# Changing a minibinder against a phasin domain-containing protein

The target is a phasin domain-containing protein from Rhodobacterales.

Target sequence: MTKEKQVPSVLPELLKMAGTPLALNPLVKPQVEQFWDAQEKLLQEAEAFTRHWFARRHEATKSAMDAAKKATVSANDPTEAMQAMADWQRHSVERIAEDAGEWMDMVARCTGHVVRSEAQVSEEALEEAVRQTKSATKSKSATPV

Starting binder, 76 residues: LFLLFILFLSSSSDDDEDSDELREKFIKFMALSEASGRLFMRMKSAAENGEPISEEDIRRFFELQIEIEEAAASLI

Backbone model:
């Protein structure tokens, strides 16, 4: 049936009725913007890791087919056949090490994205507080010379 | 391998449902590795006796190796 369009239709009216001053509040707006920015960066990191993980699975499958053919042609030369098997295993270990290393690197970058986002939110909140204090001070000092 | 063992122990101490899934994956990895080792030793024995390595054994070896790698990668 419908893709539940009613939910999207109701959301703009709810924002209008609630008086979206919270979303436009200078003290809250930076938190909303930084939240969405951090989410996008985390998604990009997950996408890249997943793409590379699957690429390694494809390489394993393709190289196993090639190594099996090589070992089969060499079945009457046991040293060559055993070498083909050992070579594939070595590359397999290397791919798993790459999986683990890339995972750890991704975690570190994701942590950095969150920390940077929190630091930017704190900096913007401090700047807004300074602006509000400055405005209050100007109001008091608006008396004549 | 050692890191996989440590991760397995850490996972088993947390959420029973998630820990059970990871434990089952690790047990599968170990079972596949054992089967691969027995097959490898059979092929090595044939080579030491001057016999050709069986084409069926070679094919089964690489089939097991793909399953082993997929099991290991899924633990990451």
């Amino acid at each position: 049936m419908t893709k539940e369009k009613q939910v999207p239709s109701v959301l703009p009216e709810l924002l209008k009725m609630a008086g979206t001053p919270l979303a436009l509040n200078p003290l809250v707006k930076p938190q909303v913007e930084q939240f969405w920015d951090a989410q996008e960066k985390l998604l990009q990191e997950a996408e890249a890791f997943t793409r590379h993980w699957f690429a390694r699975r494809h390489e394993a499958t393709k190289s196993a087919m090639d190594a099996a053919k090589k070992a089969t042609v060499s079945a009457n030369d046991p040293t060559e056949a055993m070498q083909a098997m050992a070579d594939w295993q070595r590359h397999s270990v290397e791919r798993i090490a790459e999986d683990a290393g890339e995972w750890m690197d991704m975690v570190a970058r994701c942590t950095g994205h969150v920390v940077r986002s929190e630091a930017q939110v704190s900096e913007e909140a401090l700047e807004e507080a300074v602006r509000q204090t400055k405005s209050a001070t100007k109001s008091k000092s608006a008396t004549p010379v | 391998l050692f890191l996989l063992f440590i991760l397995f122990l850490s996972s088993s101490s947390d959420d029973d449902e998630d820990s059970d899934e990871l434990r089952e994956k690790f047990i599968k990895f170990m079972a596949l590795s054992e089967a691969s080792g027995r097959l490898f030793m059979r092929m090595k024995s044939a080579a030491e006796n001057g016999e050709p390595i069986s084409e069926e054994d070679i094919r089964r070896f690489f089939e097991l190796q793909i399953e082993i790698e997929e099991a290991a990668a899924s633990l990451i």

All structures and binding effects here are predictions from computer-built interfaces, not measurements.

## 1. Q65N

Once Q65N is adopted, the binder is predicted to hold the target about as before. Q65, on the binder's third helix, rests against target W88 and Q89 and hydrogen-bonds to the latter. The shorter asparagine keeps that bond and the W88 contact but no longer packs against Q89. Elsewhere the binder gains some contact with target M82 and M85 and loses some around W53, R57 and A100. The starting design remains the baseline.

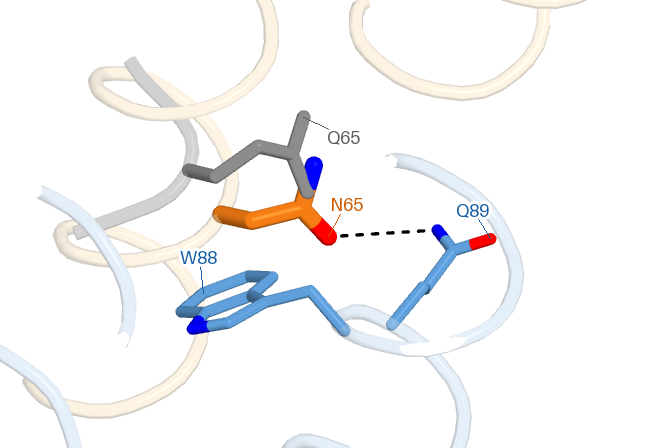
Q65N beside target W88 and Q89, with the old side chain gray, the new one orange and target residues blue. Only one of the repeated predictions is pictured each time, with dashes for its possible hydrogen bonds; the text counts only contacts that most of the models share.

## 2. K44G

Of the two, the baseline and the K44G mutant, neither is predicted to be the better binder. K44, on the second helix, only grazes target M82, and glycine does the same. The lysine side chain seems to contribute little, and the baseline stands.

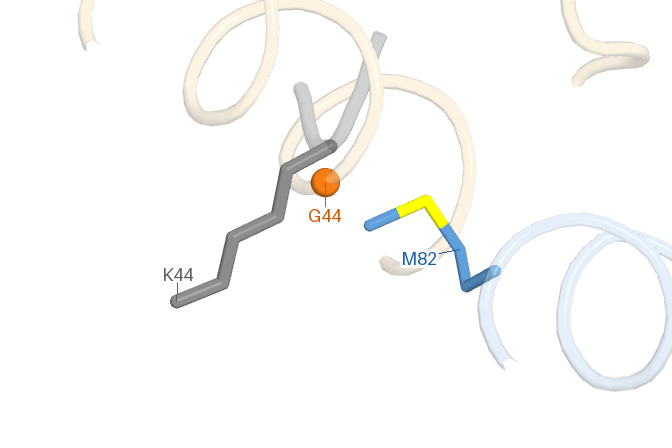
K44G with target M82.

## 3. L4F

The predicted effect of L4F is that binding gets neither stronger nor weaker. Position 4 lies on the binder's first helix, where neither leucine nor phenylalanine makes lasting contact with the target. The change is not kept.

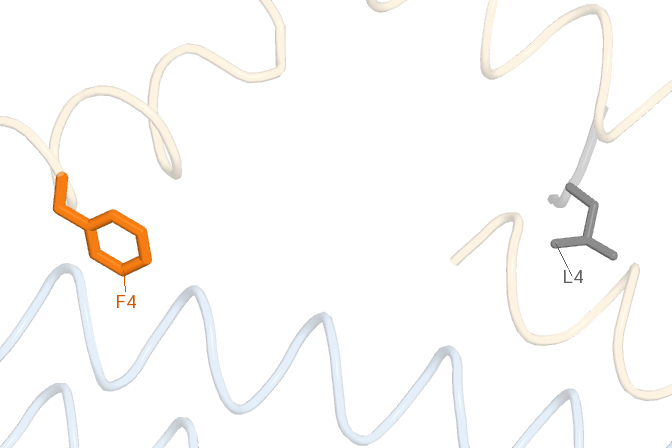
L4F, with the old binder laid onto the new pose and no target residue near enough to draw.

## 4. P52V+I53V+Q65V

P52V+I53V+Q65V is predicted to be strongly affinity-reducing, and the mutant cannot be placed reliably on the target. In the baseline, binder loop residue P52 touches target N76, while its neighbor I53 lies against target P78 and M82 and forms a backbone hydrogen bond with A75.

Valines could loosen the loop and shorten its reach. At binder position 65, valine also lacks the amide that glutamine and asparagine offer to target Q89. Any of these changes could be responsible, and all are dropped.

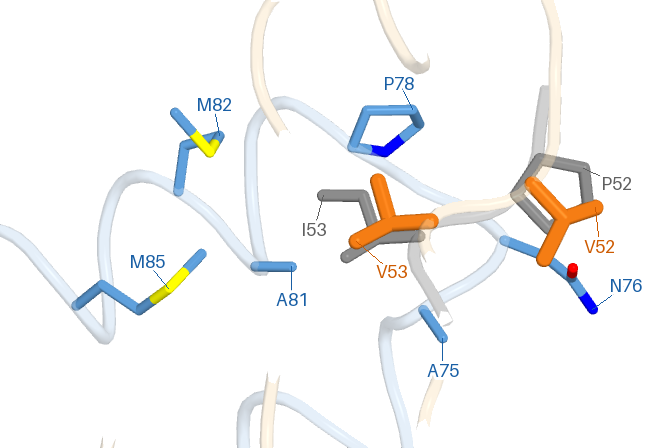
I53V and P52V, laid onto the earlier design's pose, with target A75, N76, P78, A81, M82 and M85.

## 5. I66L

With I66L in place, predicted binding stays level. I66, on the third helix, sits against target A60, A64 and W88. Leucine keeps these contacts and also reaches target T61. This mostly nonpolar patch appears to accept either shape, and the baseline keeps isoleucine.

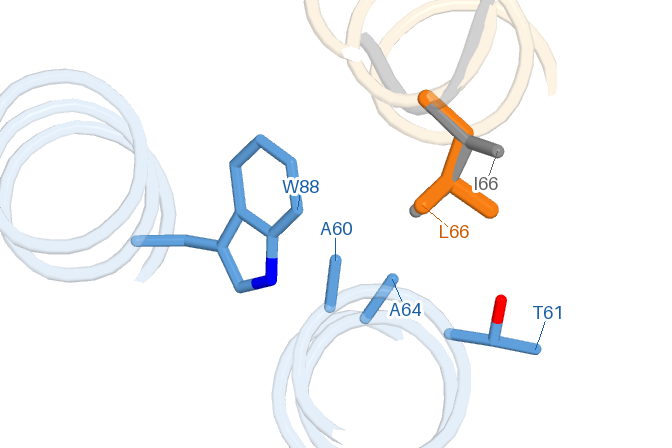
I66L among target A60, T61, A64 and W88.

## 6. P52L+I66L+A73D

The P52L+I66L+A73D mutant is predicted to bind more loosely. Binder L52 still touches target N76, and L66 matches the isoleucine's contacts, but binder I53 loses its backbone bond to target A75.

Near the end of the third helix, A73 nestles against target W53 and R57, with its backbone hydrogen-bonded to W53. Aspartate trades this for a salt bridge to R57 and ends up beside target D99, which is also negative. Repulsion may offset the new bridge. I66L alone is predicted to be neutral, so suspicion falls on A73D or P52L. The baseline stays.

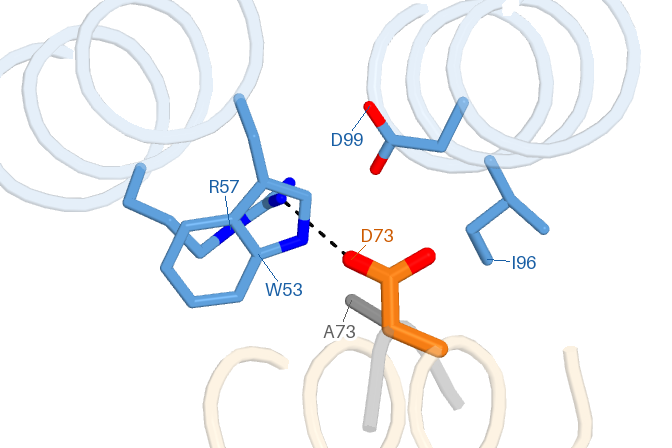
A73D with target W53, R57, I96 and D99.

## 7. F40W

Between the baseline and F40W, the prediction favors neither. F40, on the second helix, leans on target M82, and so does tryptophan. Aromatic rings pair well with methionine, but the larger ring finds no new partner. Phenylalanine is retained.

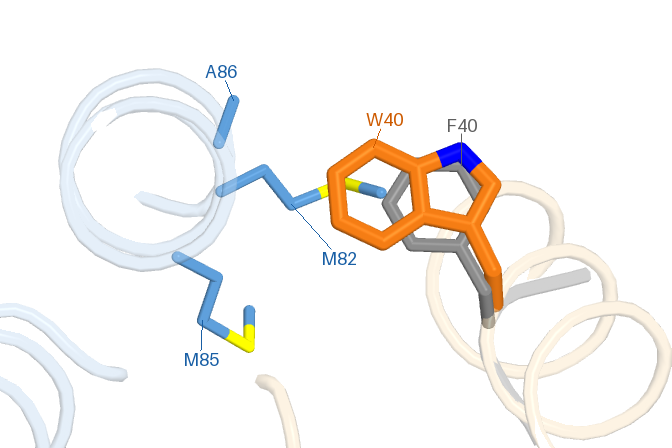
F40W near target M82, M85 and A86.

## 8. M43L+K44Q+E70Q

The expected effect of M43L+K44Q+E70Q is that binding gets stronger. On the second helix, M43 touches target M85, whereas leucine engages both M82 and M85. Binder Q44 skims target M82 much as the lysine does. On the third helix, E70 has only a glancing contact with target R57, and glutamine has none that persists.

A better fit of leucine against the methionines is a plausible explanation, but the changes are not tested separately. This mutant becomes the baseline.

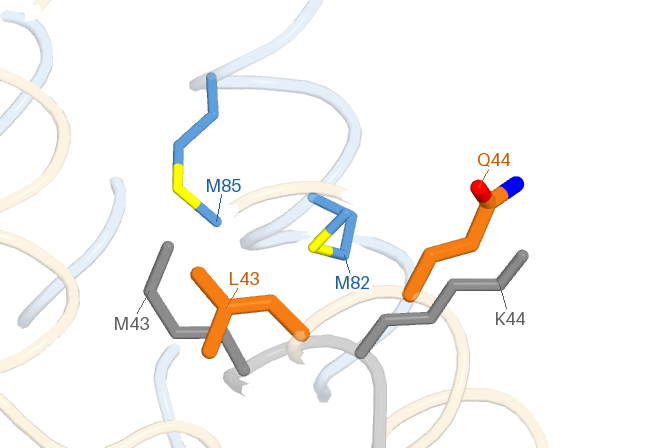
M43L and K44Q with target M82 and M85.

## 9. E51L+E69R+A73M

The predicted annotation for E51L+E69R+A73M is strongly affinity-reducing, with no trustworthy bound arrangement. Binder loop residue E51 only brushes target P78 in the baseline. E69, on the third helix, is far more involved: it forms salt bridges with target R57 and R95, hydrogen-bonds to S92 and lies against I96.

Arginine would bring a positive charge between those target arginines, and methionine at binder position 73 might crowd target W53. The charge reversal is a natural suspect, though it is not isolated. The baseline is unchanged.

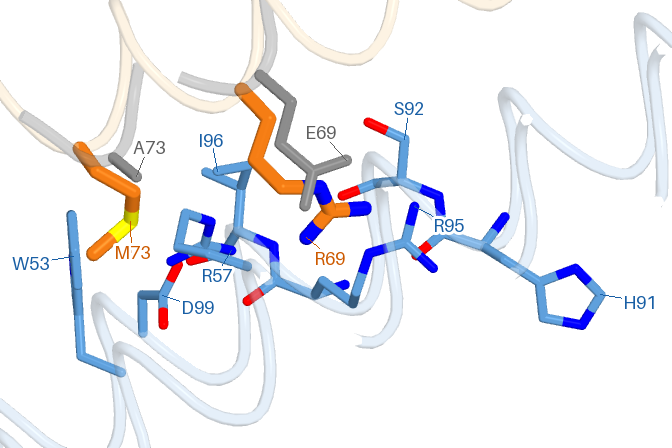
E69R and A73M, laid onto the earlier design's pose, with target W53, R57, H91, S92, R95, I96 and D99.

## 10. F40I+F61Y+E69D

With F40I+F61Y+E69D in place, predicted binding falls sharply. Binder D69 keeps the salt bridge to target R57 but loses R95, S92 and I96. Aspartate has the same charge as glutamate, yet is one carbon shorter and apparently cannot span the site.

The other changes also cost contacts. Binder I40 hardly reaches target M82. On the third helix, F61 lies against target M85 and Q89; tyrosine stays on M85 and hydrogen-bonds to its backbone but leaves Q89, as does binder Q65. The damage may be shared, and none of the changes is kept.

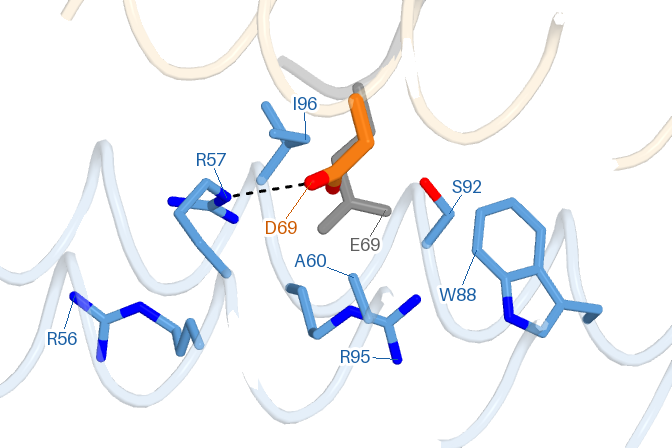
E69D with target R56, R57, A60, W88, S92, R95 and I96.

## 11. I53G

The I53G mutant is expected to bind the target more loosely. Glycine gives up the isoleucine's contacts with target P78 and M82, and the backbone bond to A75 fades to a faint touch. Binder I58 also parts from target A68. This single change suggests that the isoleucine anchors the loop on a hydrophobic patch, which flexible glycine has no side chain to cover. I53 stays in the baseline.

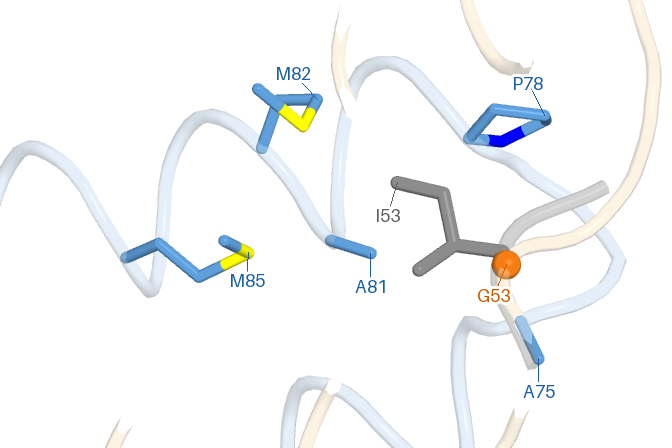
I53G with target A75, P78, A81, M82 and M85.

## 12. F40Y+E69D+I76R

Of the baseline and F40Y+E69D+I76R, the better predicted binder by far is the baseline, and the mutant's position on the target is uncertain. Tyrosine adds a hydroxyl to the ring facing target M82, and aspartate again shortens binder position 69. The binder's last residue, I76, normally rests on target D99, A100 and W103. Arginine might pair with D99, but it puts a charge on a partly nonpolar surface.

E69D recurs in mutants with large predicted losses, which implicates it without clearing its companions. The mutant is set aside.

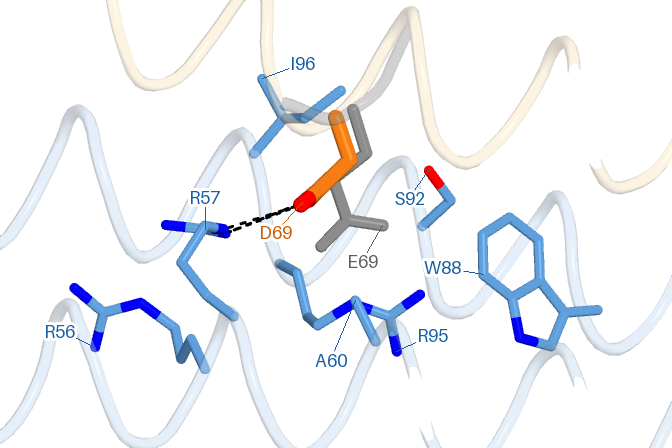
E69D alongside target R56, R57, A60, W88, S92, R95 and I96.

## 13. I68A

The predicted effect of I68A is that binding gets stronger. Position 68 is on the binder's third helix, but neither isoleucine nor alanine has a lasting target contact there. Elsewhere, binder F40 gains target A86, while binder F61 leaves target Q89 and the hydrogen bonds from binder I53 to target A75 and binder Q65 to target Q89 disappear.

These contacts do not explain the predicted gain. Alanine favors helices and may let the binder settle differently, but that is conjecture. I68A joins the baseline.

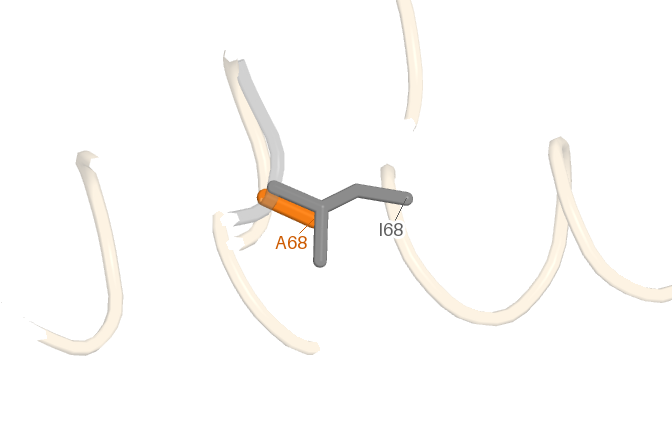
I68A, with no target residue near enough to draw.

## 14. L4F

On the updated baseline, L4F is predicted to be affinity-neutral. As before, neither side chain at this first-helix position keeps in touch with the target, so the ring seems to have nothing to add. Leucine stays.

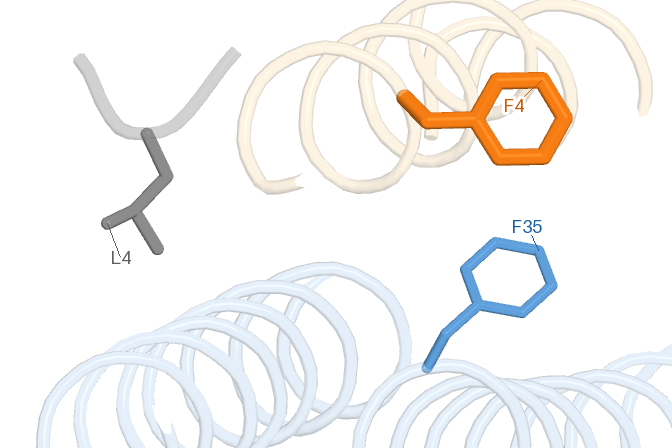
L4F, with the old binder laid onto the new pose, and target F35.

## 15. I76L

With I76L in place, computed binding holds level. At the binder's C-terminus, leucine keeps the contacts with target D99 and W103 and exchanges A100 for F49. One nonpolar contact seems to substitute for another, and the baseline keeps isoleucine.

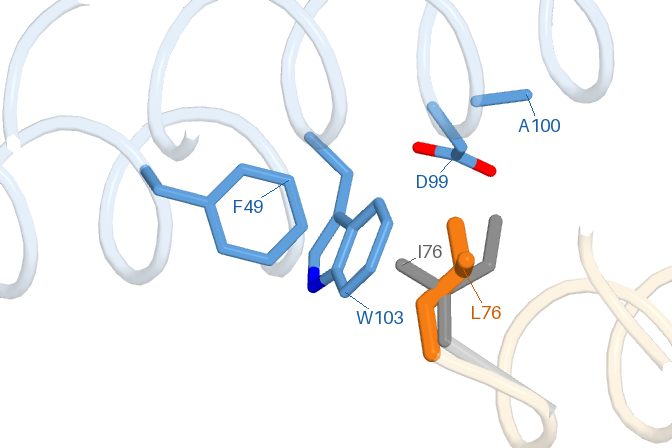
I76L among target F49, D99, A100 and W103.

## 16. L1I+I53Y+F61H

Once L1I+I53Y+F61H is adopted, the binder is predicted to hold the target much more loosely. Binder position 1 stays clear of the target with either residue. In the loop, Y53 touches target A75 and P78 and hydrogen-bonds to the P78 backbone, but abandons M82. Binder H61 still meets target M85, though with a smaller, more polar ring.

Binder I66 gains target T61, but binder F40, L43 and Q65 lose target A86, M82 and Q89, respectively. Poorer coverage of the methionine patch may outweigh the new hydrogen bond, although no single change can be blamed. The baseline stands.

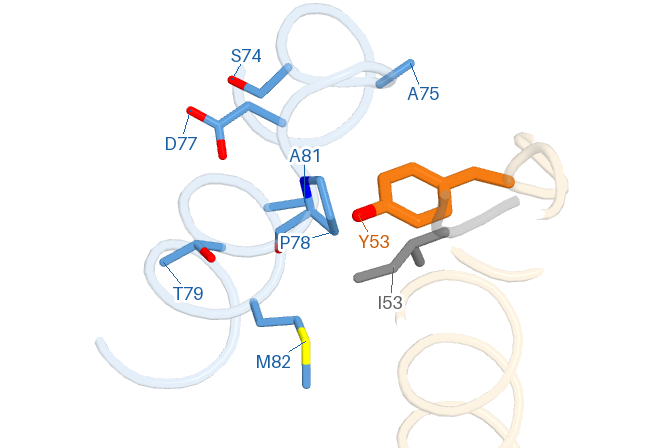
I53Y with target S74, A75, D77, P78, T79, A81 and M82.

## The resulting design

The best design carries M43L+K44Q+I68A+E70Q. It is predicted to bind better than the starting binder, and its interface is modelled with confidence.

Final binder: LFLLFILFLSSSSDDDEDSDELREKFIKFMALSEASGRLFMRLQSAAENGEPISEEDIRRFFELQIEAEQAAASLI

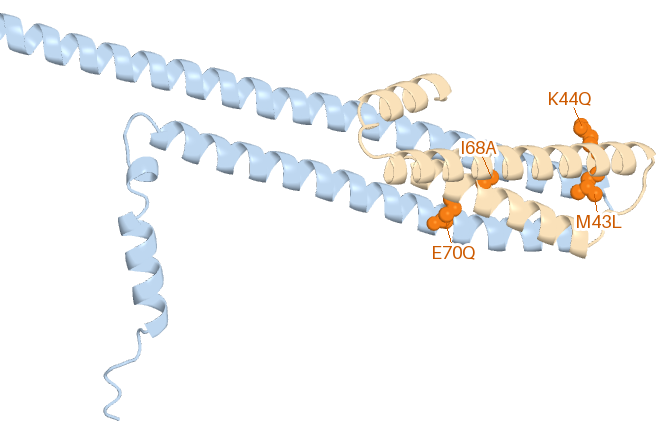
The whole final complex, with the target pale blue, the binder pale orange and side chains that differ from the start as orange spheres.

## What this target wants

The predictions favor nonpolar coverage of target P78, M82 and M85, supplied by binder F40, L43, A47, I53 and F61. Position 40 accepts tryptophan as well as phenylalanine, while isoleucine is the only residue at 53 seen in well-performing designs.

Along the binder's third helix, I58, F62 and I66 cover a row of target alanines, with the latter two also meeting W88, although I58 and F62 are never varied. Isoleucine or leucine serves at binder 66, and also at 76 beside target W103. An amide, glutamine or asparagine, suits binder 65 near target W88 and Q89.

At binder 69, the predictions favor glutamate, which has the charge and length to bridge target R57 and R95. They also favor alanine at binder 73, beside target W53, and at 68, where the benefit appears indirect.

Avoid stripping the side chain from binder 53. On the weaker evidence of combined changes, also avoid shortening or reversing the charge at 69, adding bulk or negative charge at 73, and putting polar rings at 61. A new hydrogen bond or salt bridge does not ensure better predicted binding when existing packing is lost.